# Editing a minibinder against a Sphingomonas PqqD family protein

The target is a PqqD family protein from an unclassified Sphingomonas.

Target sequence: MDIAPDAIIVRTSEALATEVDGEVVLIRIEDGVYFGLDQIGTEIWRRLAAPKQVSVLFEELREHFEGDSGRIEQETLAFLAELAENRLVLPA

Starting binder: NFARIAKFAFYVDEETGEVKPAEGYEPTKEELEEFIDMLEKVIKELEKEYPNDGEMQKIIKEIKELLEKSKEKLAKQ

A model of the two together, with the target as the first chain:
């Protein structure tokens, strides 16, 4: 799934989210599949608490994490695509 | 990988009562132990956060059933 920088991403309403030891666990309601996010994935998920434009998310993550901005964007897109493939986020 | 997601697609088979992977191969003992540990922590957090929420208590009950069946599966390995 290709996600444009001007896209707005929202969390699904069809997953339960909780935090365990500072890391998010998601339970997809339709079939009870569990997803564990690591520390960086948890940080991204927290920034999706309200609808978020992808380019804004990139800027926030660049300020929060050290590293090459292009790499941060590419890997964030890959993570968002994985969430979308699993129906945990969707376009607004 | 910058950000990681771990997927645990396990369910209780309605006919056998066994925990089965949705994606077609058996969990290793280590994977099953990790899943059990996660379920125990999830139950604890949800009970703490939603002690009187009837819909959440139904979800918690389902998670507890999955936990018990997962423990039974681990004991057979």
């Amino acid at each position: 799934m290709d996600i444009a920088p001007d896209a707005i991403i929202v969390r699904t309403s069809e997953a339960l989210a909780t935090e365990v030891d500072g890391e998010v666990v998601l339970i997809r309601i339709e079939d009870g599949v569990y997803f564990g996010l690591d520390q960086i994935g948890t940080e991204i998920w927290r920034r999706l608490a309200a609808p978020k434009q992808v380019s804004v998310l990139f800027e926030e993550l660049r300020e929060h994490f050290e590293g090459d901005s292009g790499r941060i964007e590419q890997e964030t897109l890959a993570f968002l695509a994985e969430l979308a493939e699993n129906r945990l986020v969707l376009p607004a | 990988n910058f950000a990681r997601i771990a997927k645990f697609a396990f369910y209780v088979d309605e006919e056998t009562g066994e925990v089965k992977p949705a994606e077609g191969y058996e969990p290793t003992k280590e994977e099953l132990e990790e899943f059990i540990d996660m379920l125990e922590k999830v139950i604890k957090e949800l009970e703490k956060e939603y002690p009187n929420d009837g819909e959440m208590q139904k979800i918690i009950k389902e998670i507890k059933e999955l936990l018990e069946k997962s423990k039974e599966k681990l004991a057979k390995q």

All structures and binding outcomes here are computed predictions, and none has been measured.

## Pro21Ser

Binder Pro21 lies in the second strand and has no stable contact with the target. Can serine there make a difference?

The edit is predicted to strengthen binding, and this mutant becomes the parent sequence. Ser21 makes no stable contact either, but the binder settles differently. Its Lys7 gains a salt bridge to target Glu23, a backbone hydrogen bond to Gly36 and contact with Leu37. Meanwhile, binder Ala3 leaves target Ile40 and Phe79, and binder Arg4 loses its backbone pairing with Asp38. Removing proline's constraint may let the binder's first strand realign along the target.

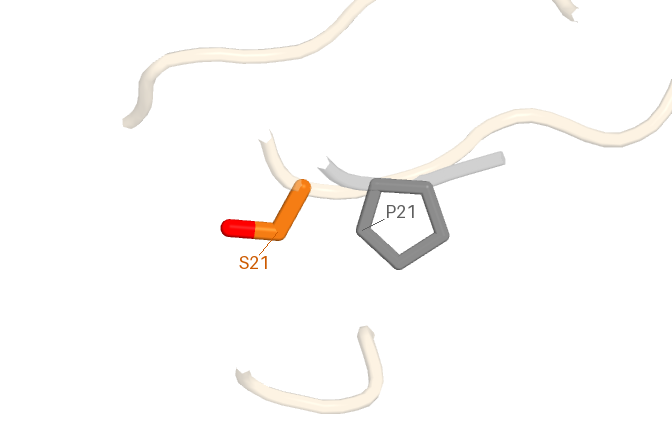
Pro21Ser, with the old side chain gray and the new one orange; target residues, blue in these close-ups, are too distant to appear here. Each close-up shows one of several predicted models, with close polar atoms joined by dashes; the discussion ignores those that don't recur across predictions.

## Lys7Asn

Binder Lys7, in the first strand, now pairs with target Glu23 and lies along Gly36, Leu37 and Asp38. What happens with a shorter, neutral asparagine?

The mutant is far inferior by the score. Asn7 only grazes target Tyr34 and Phe35, and neighbouring binder Phe8 loses its backbone bond to Gly36. Lysine's reach and charge probably help hold the strand in place.

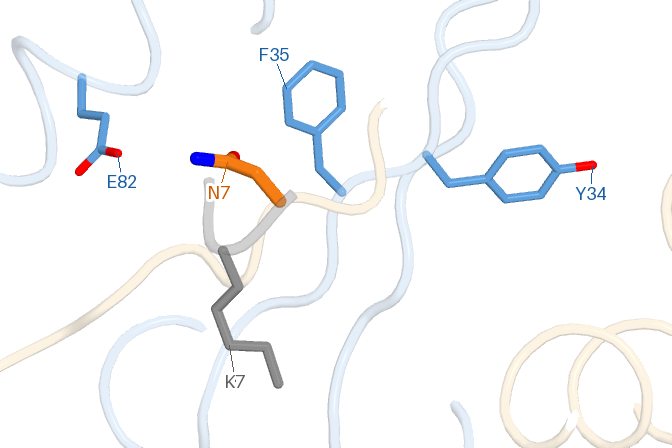
Lys7Asn beside target Tyr34, Phe35 and Glu82.

## Ala9Val

Binder Ala9, on the same strand, rests against target Phe35. How does a larger, branched valine fare?

It is predicted to weaken binding. The pose shifts, Val9 meets target Val33 instead, and binder Lys7 loses its links to Glu23, Gly36 and Leu37. Binder Ala3 and Arg4 recover their starting contacts, suggesting that the extra bulk pushes the strand back toward its earlier alignment.

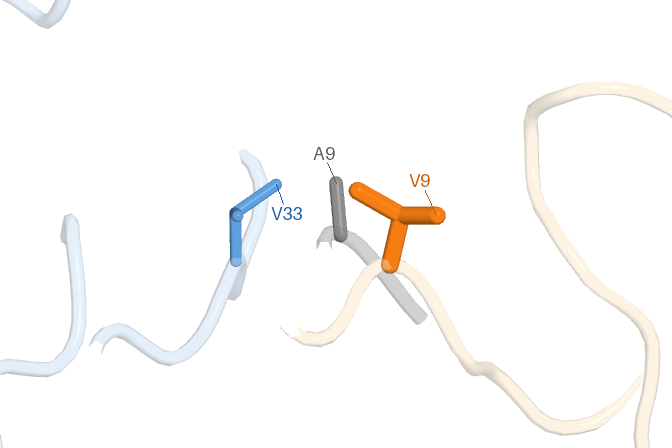
Ala9Val beside target Val33.

## Phe35Glu

The binder's own Phe35, in its first helix, sits against target Tyr34. What does glutamate do in its place?

Predicted binding weakens sharply. Glu35 hardly reaches Tyr34, and binder Lys7 again loses its salt bridge and backbone bond. A charged carboxylate is probably a poor substitute for a nonpolar ring against the tyrosine.

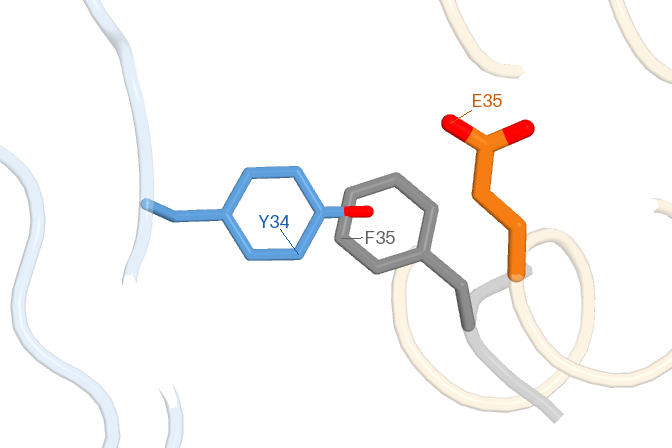
Binder Phe35Glu beside target Tyr34.

## Ala9Ile

How does isoleucine compare with the binder's Ala9, which touches target Phe35?

By the score, this mutant is greatly inferior to the parent sequence. Ile9 merely brushes target Val33 and Tyr34, while binder Phe8 loses contact with target Phe35 and binder Lys7 leaves Leu37 and Asp38. As with valine, the side chain seems too large for the close fit that alanine allows.

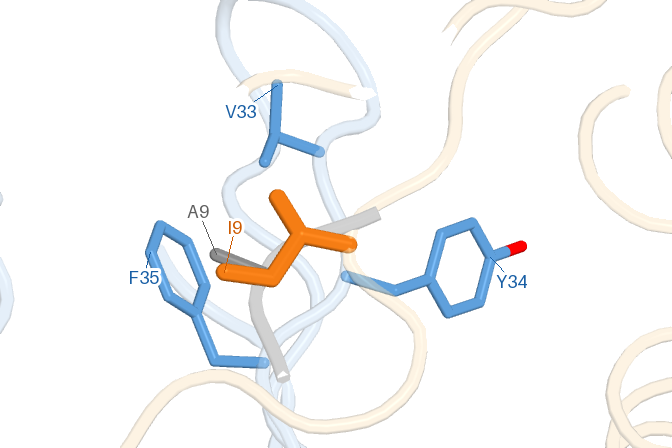
Ala9Ile beside target Val33, Tyr34 and Phe35.

## Phe8Gln

Binder Phe8 lies across target Tyr34, Phe35 and Gly36, with a backbone hydrogen bond to Gly36. What follows when it becomes a polar glutamine?

The edit is predicted to weaken binding greatly. Gln8 still touches Tyr34, but its backbone now bonds to that residue instead of Gly36, and binder Lys7 loses its salt bridge. The flat ring likely helps set the strand's register, meaning which residues pair across the two chains.

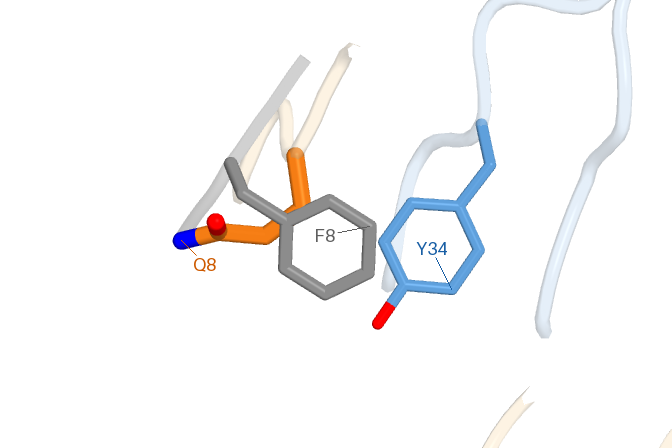
Phe8Gln beside target Tyr34.

## Lys41Tyr

In the binder's first helix, Lys41 leans on target Val20 and forms a salt bridge with Asp21. How does an aromatic tyrosine do here?

The mutant is much inferior by the score. Tyr41 keeps the Val20 contact but cannot form the salt bridge, and binder Lys7 also parts from target Glu23. Lysine probably suits this spot because it offers both a hydrocarbon stem for the valine and a positive tip for the aspartate.

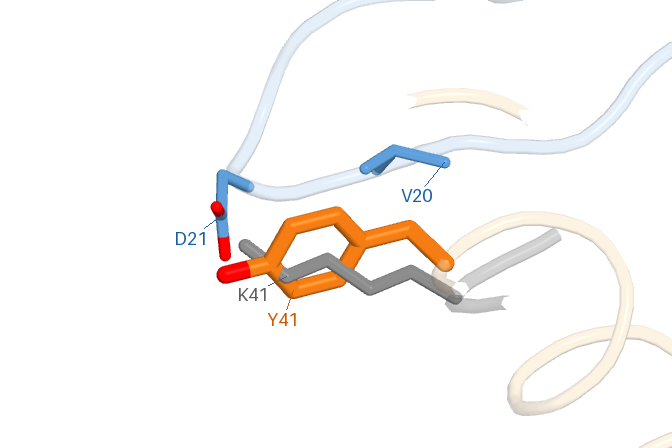
Lys41Tyr beside target Val20 and Asp21.

## Ala3Val

Ala3, in the binder's N-terminal loop, has no lasting target contact in the parent sequence. Does valine change anything?

Predicted binding is essentially unchanged, and the parent sequence stays. Val3 finds no lasting contact either, so its extra carbons appear to have nothing to rest against or disturb.

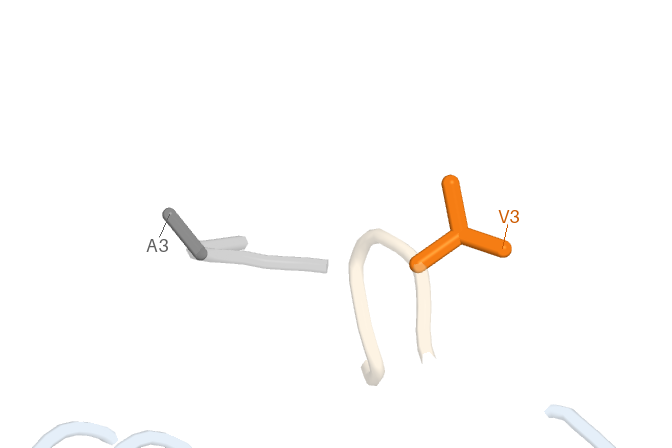
Ala3Val, with no target residue near enough to be drawn.

## Phe10Ser

Binder Phe10 continues the first strand and forms a backbone hydrogen bond with target Tyr34. Does the size of its side chain matter?

With serine, binding is predicted to be much weaker. The backbone bond disappears, Ser10 just skims target Gly32, and binder Lys7 loses Glu23, Leu37 and Asp38. Serine has the same backbone groups, so the ring may act indirectly by keeping the strand positioned.

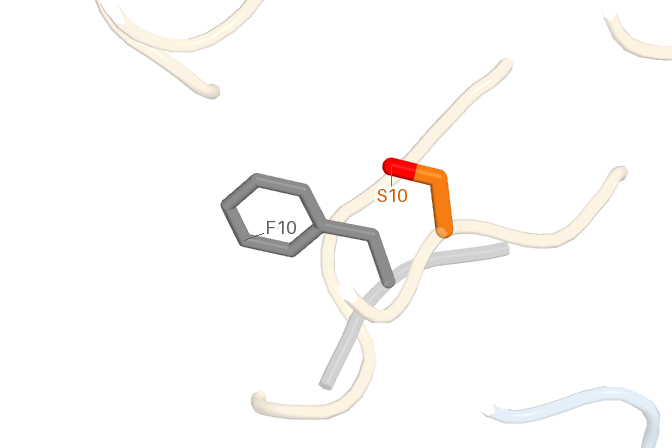
Phe10Ser, with no target residue within drawing range.

## Lys41Ile

What if isoleucine replaces binder Lys41, the partner of target Val20 and Asp21?

This mutant is inferior by the score, though less so than the tyrosine version. Ile41 touches Val20, but the salt bridge to Asp21 is gone, as is the one from binder Lys7 to Glu23. Both neutral replacements keep the valine contact, which points to the charge as the missing ingredient.

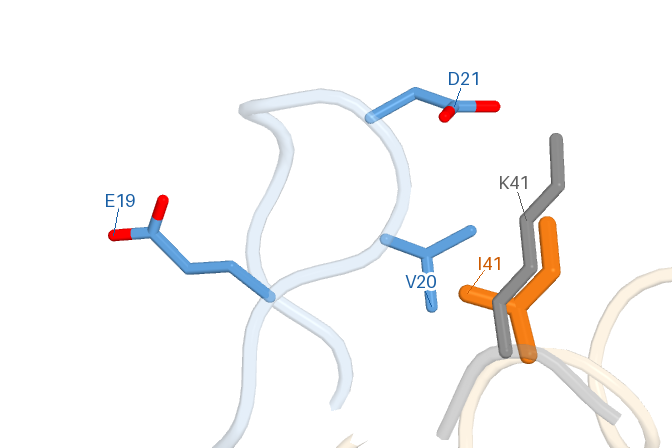
Lys41Ile beside target Glu19, Val20 and Asp21.

## Ala9Leu

Leucine branches farther from the backbone than valine or isoleucine. How does it fare in place of binder Ala9, against target Phe35?

A large weakening of binding is predicted. Leu9 makes only glancing contact with target Val33, and binder Lys7 loses Glu23, Gly36 and Leu37. Moving the branch does not help, so bulk itself is the likelier problem.

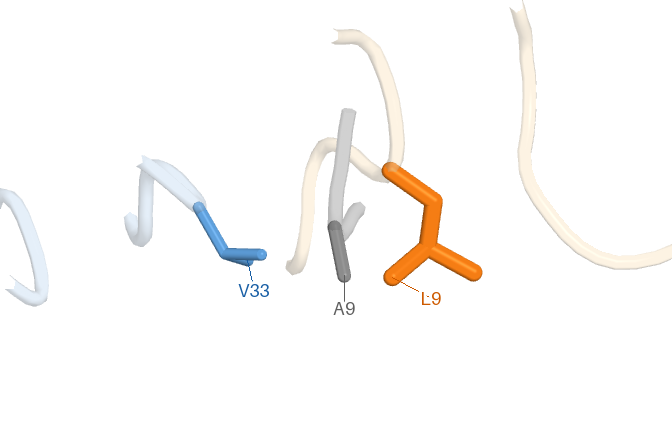
Ala9Leu beside target Val33.

## Lys7Phe

Binder Lys7 reaches target Glu23, bonds to the Gly36 backbone and touches Leu37 and Asp38. What comes of trading its charge for a phenylalanine ring?

The score rates the mutant far inferior. Phe7 nestles among target Phe35, Leu37, Phe79, Glu82 and Leu83, a largely hydrophobic site. Yet the salt bridge and backbone bond vanish, and binder Phe8 comes away from target Tyr34 and Phe35. The new packing apparently cannot repay the disruption to the strand.

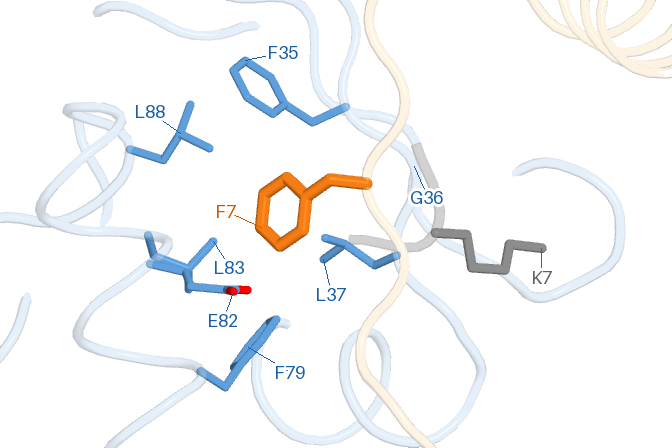
Lys7Phe among target Phe35, Gly36, Leu37, Phe79, Glu82, Leu83 and Leu88.

## Leu46Phe

Leu46, in the binder's first helix, only grazes target Thr18 and Ile27. What does the larger phenylalanine do there?

The edit is predicted to strengthen binding, so the parent sequence now carries Pro21Ser/Leu46Phe. Phe46 settles against target Leu16, Thr18 and Ile27, and binder Glu45 gains contact with Thr18. The ring probably fills space over this mostly nonpolar strand surface that leucine leaves open.

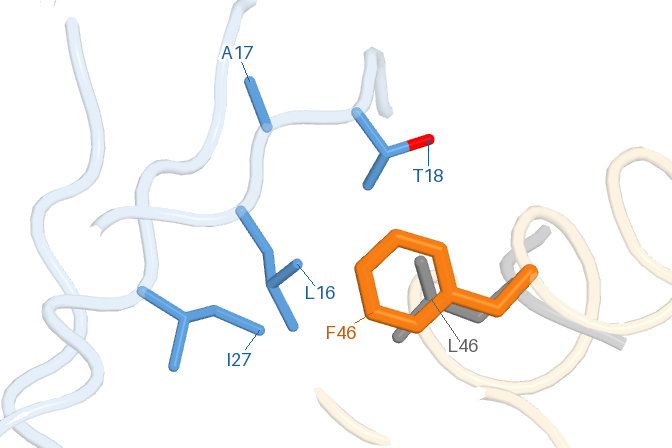
Leu46Phe beside target Leu16, Ala17, Thr18 and Ile27.

## Phe10Leu

Binder Phe10 meets target Tyr34 through a backbone hydrogen bond. How does leucine, nonpolar but not aromatic, compare?

The mutant is inferior to the new parent sequence by the score. Leu10 keeps the backbone bond, while binder Ile5 loses contact with target Asn86. These contacts do little to explain the result, though leucine may support the strand better than serine and less well than phenylalanine.

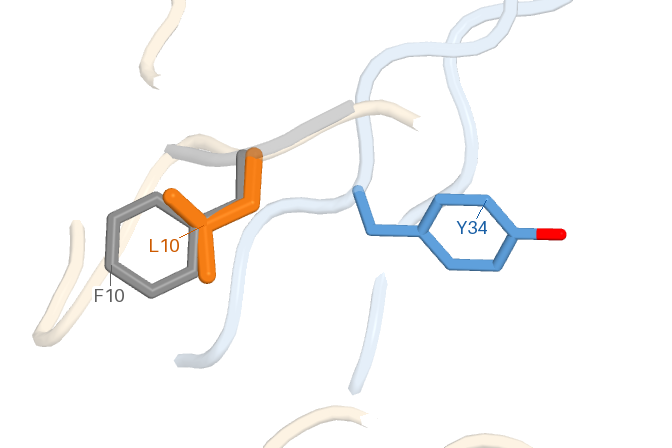
Phe10Leu beside target Tyr34.

## Phe8Ile

Binder Phe8 covers target Tyr34, Phe35 and Gly36 and bonds to the Gly36 backbone. What happens with a hydrophobic isoleucine?

Binding is predicted to weaken substantially. Like glutamine, Ile8 touches Tyr34 and moves its backbone bond there. Binder Ile5 also leaves target Leu83 and Asn86. Since polar and nonpolar replacements slip the same way, the ring's size and shape seem to matter beyond hydrophobicity alone.

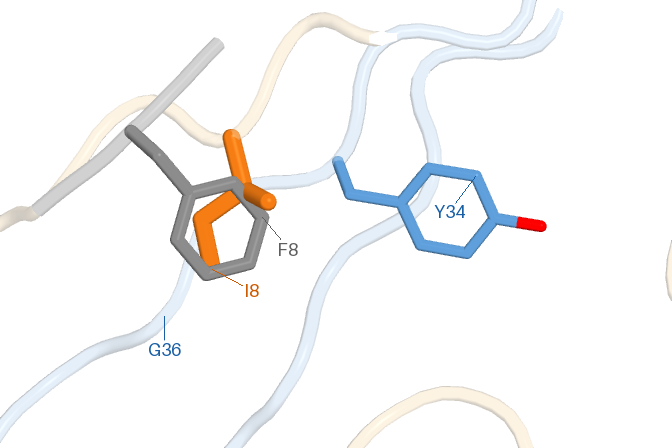
Phe8Ile beside target Tyr34 and Gly36.

## Glu45Arg

Glu45, in the binder's first helix, rests on target Thr18. What is the effect of reversing its charge with arginine?

By the score, the mutant is far inferior. Arg45 forms hydrogen bonds with target Thr18 and the backbone of Glu19. However, binder Asp37 ends up near the like-charged target Asp21, and binder Phe8 loses contact with Tyr34. The new bonds may come at the price of a poorer fit elsewhere.

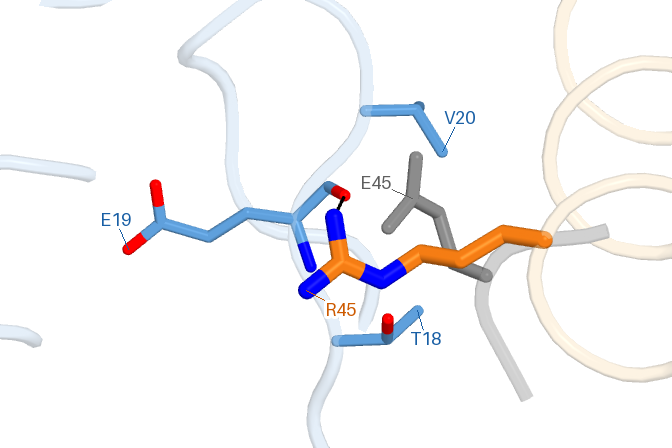
Glu45Arg beside target Thr18, Glu19 and Val20.

## Ala9Val with Phe46 present

Binder Ala9 still rests on target Phe35. Does valine behave differently now that the parent sequence includes Phe46?

Once more the edit is predicted to weaken binding. Val9 again meets target Val33, binder Ala6 leaves target Phe35, and binder Lys7 loses its salt bridge. Better packing on the helix does not appear to relieve crowding on the strand.

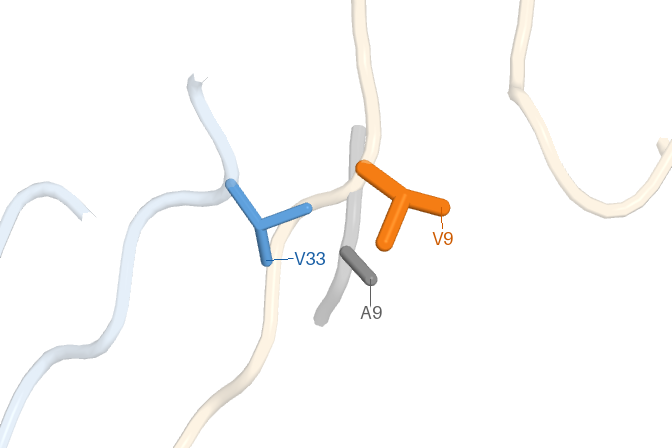
Ala9Val in the Phe46 binder, beside target Val33.

## Ala9Phe

What if binder Ala9, which touches the ring of target Phe35, becomes a phenylalanine itself?

The mutant is greatly inferior by the score. Phe9 lands on target Val33 instead, binder Lys7 loses Glu23, and binder Ala3 and Arg4 return to their starting contacts. Every larger residue tried here loses firm contact with target Phe35, which suggests there is little room to spare.

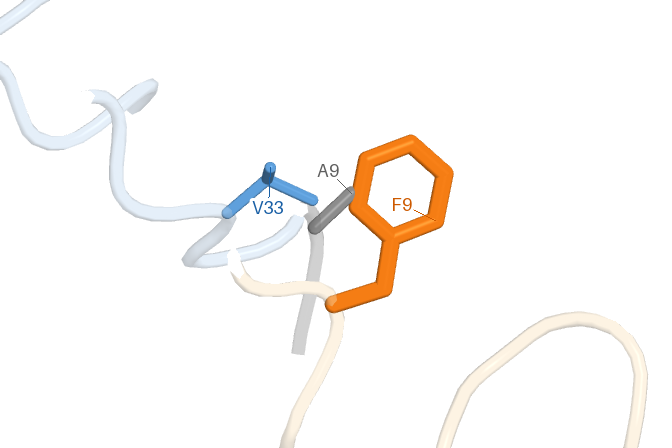
Ala9Phe beside target Val33.

## What the predictions favor for this target

The best design carries Pro21Ser/Leu46Phe. It is far superior to the starting binder by the score, and its interface is predicted with confidence.

Final binder: NFARIAKFAFYVDEETGEVKSAEGYEPTKEELEEFIDMLEKVIKEFEKEYPNDGEMQKIIKEIKELLEKSKEKLAKQ

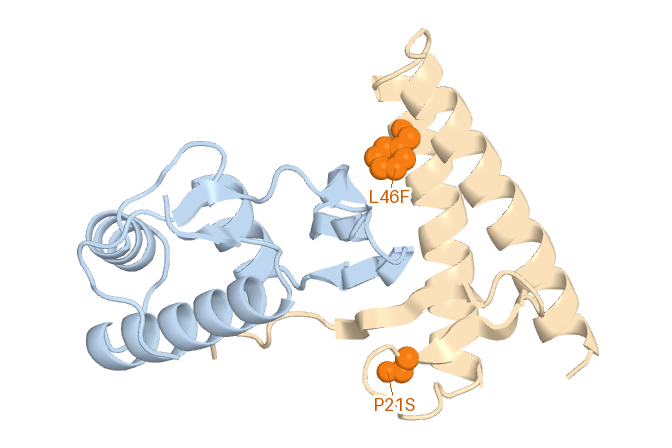
The final complex, with the target pale blue, the binder pale orange and the side chains that differ from the start as orange spheres.

The predictions favor a binder strand paired with target Tyr34 to Gly36 in one particular register. That calls for a long, positive lysine at binder position 7 to reach target Glu23, phenylalanines at 8 and 10, and a small alanine at 9 against target Phe35. Serine in place of proline at binder position 21 appears to assist from outside the interface.

On the first helix, they favor binder Phe35 against target Tyr34, Lys41 spanning target Val20 and Asp21, Glu45 over arginine beside target Thr18, and the large Phe46 on target Leu16, Thr18 and Ile27. Binder Phe2 and Ile5 sit against the target's helices, and Met38, Leu39 and Val42 against its strands, though none of these is tested by an edit. Binder position 3 accepts either alanine or valine.

The changes to avoid are bulk at binder position 9, loss of the positive charge at 7 or 41, and removal of the rings at 8, 10 or 35. Added contacts are no guarantee: both Phe7 and Arg45 make new ones, yet disturb the rest of the interface and are predicted to weaken binding.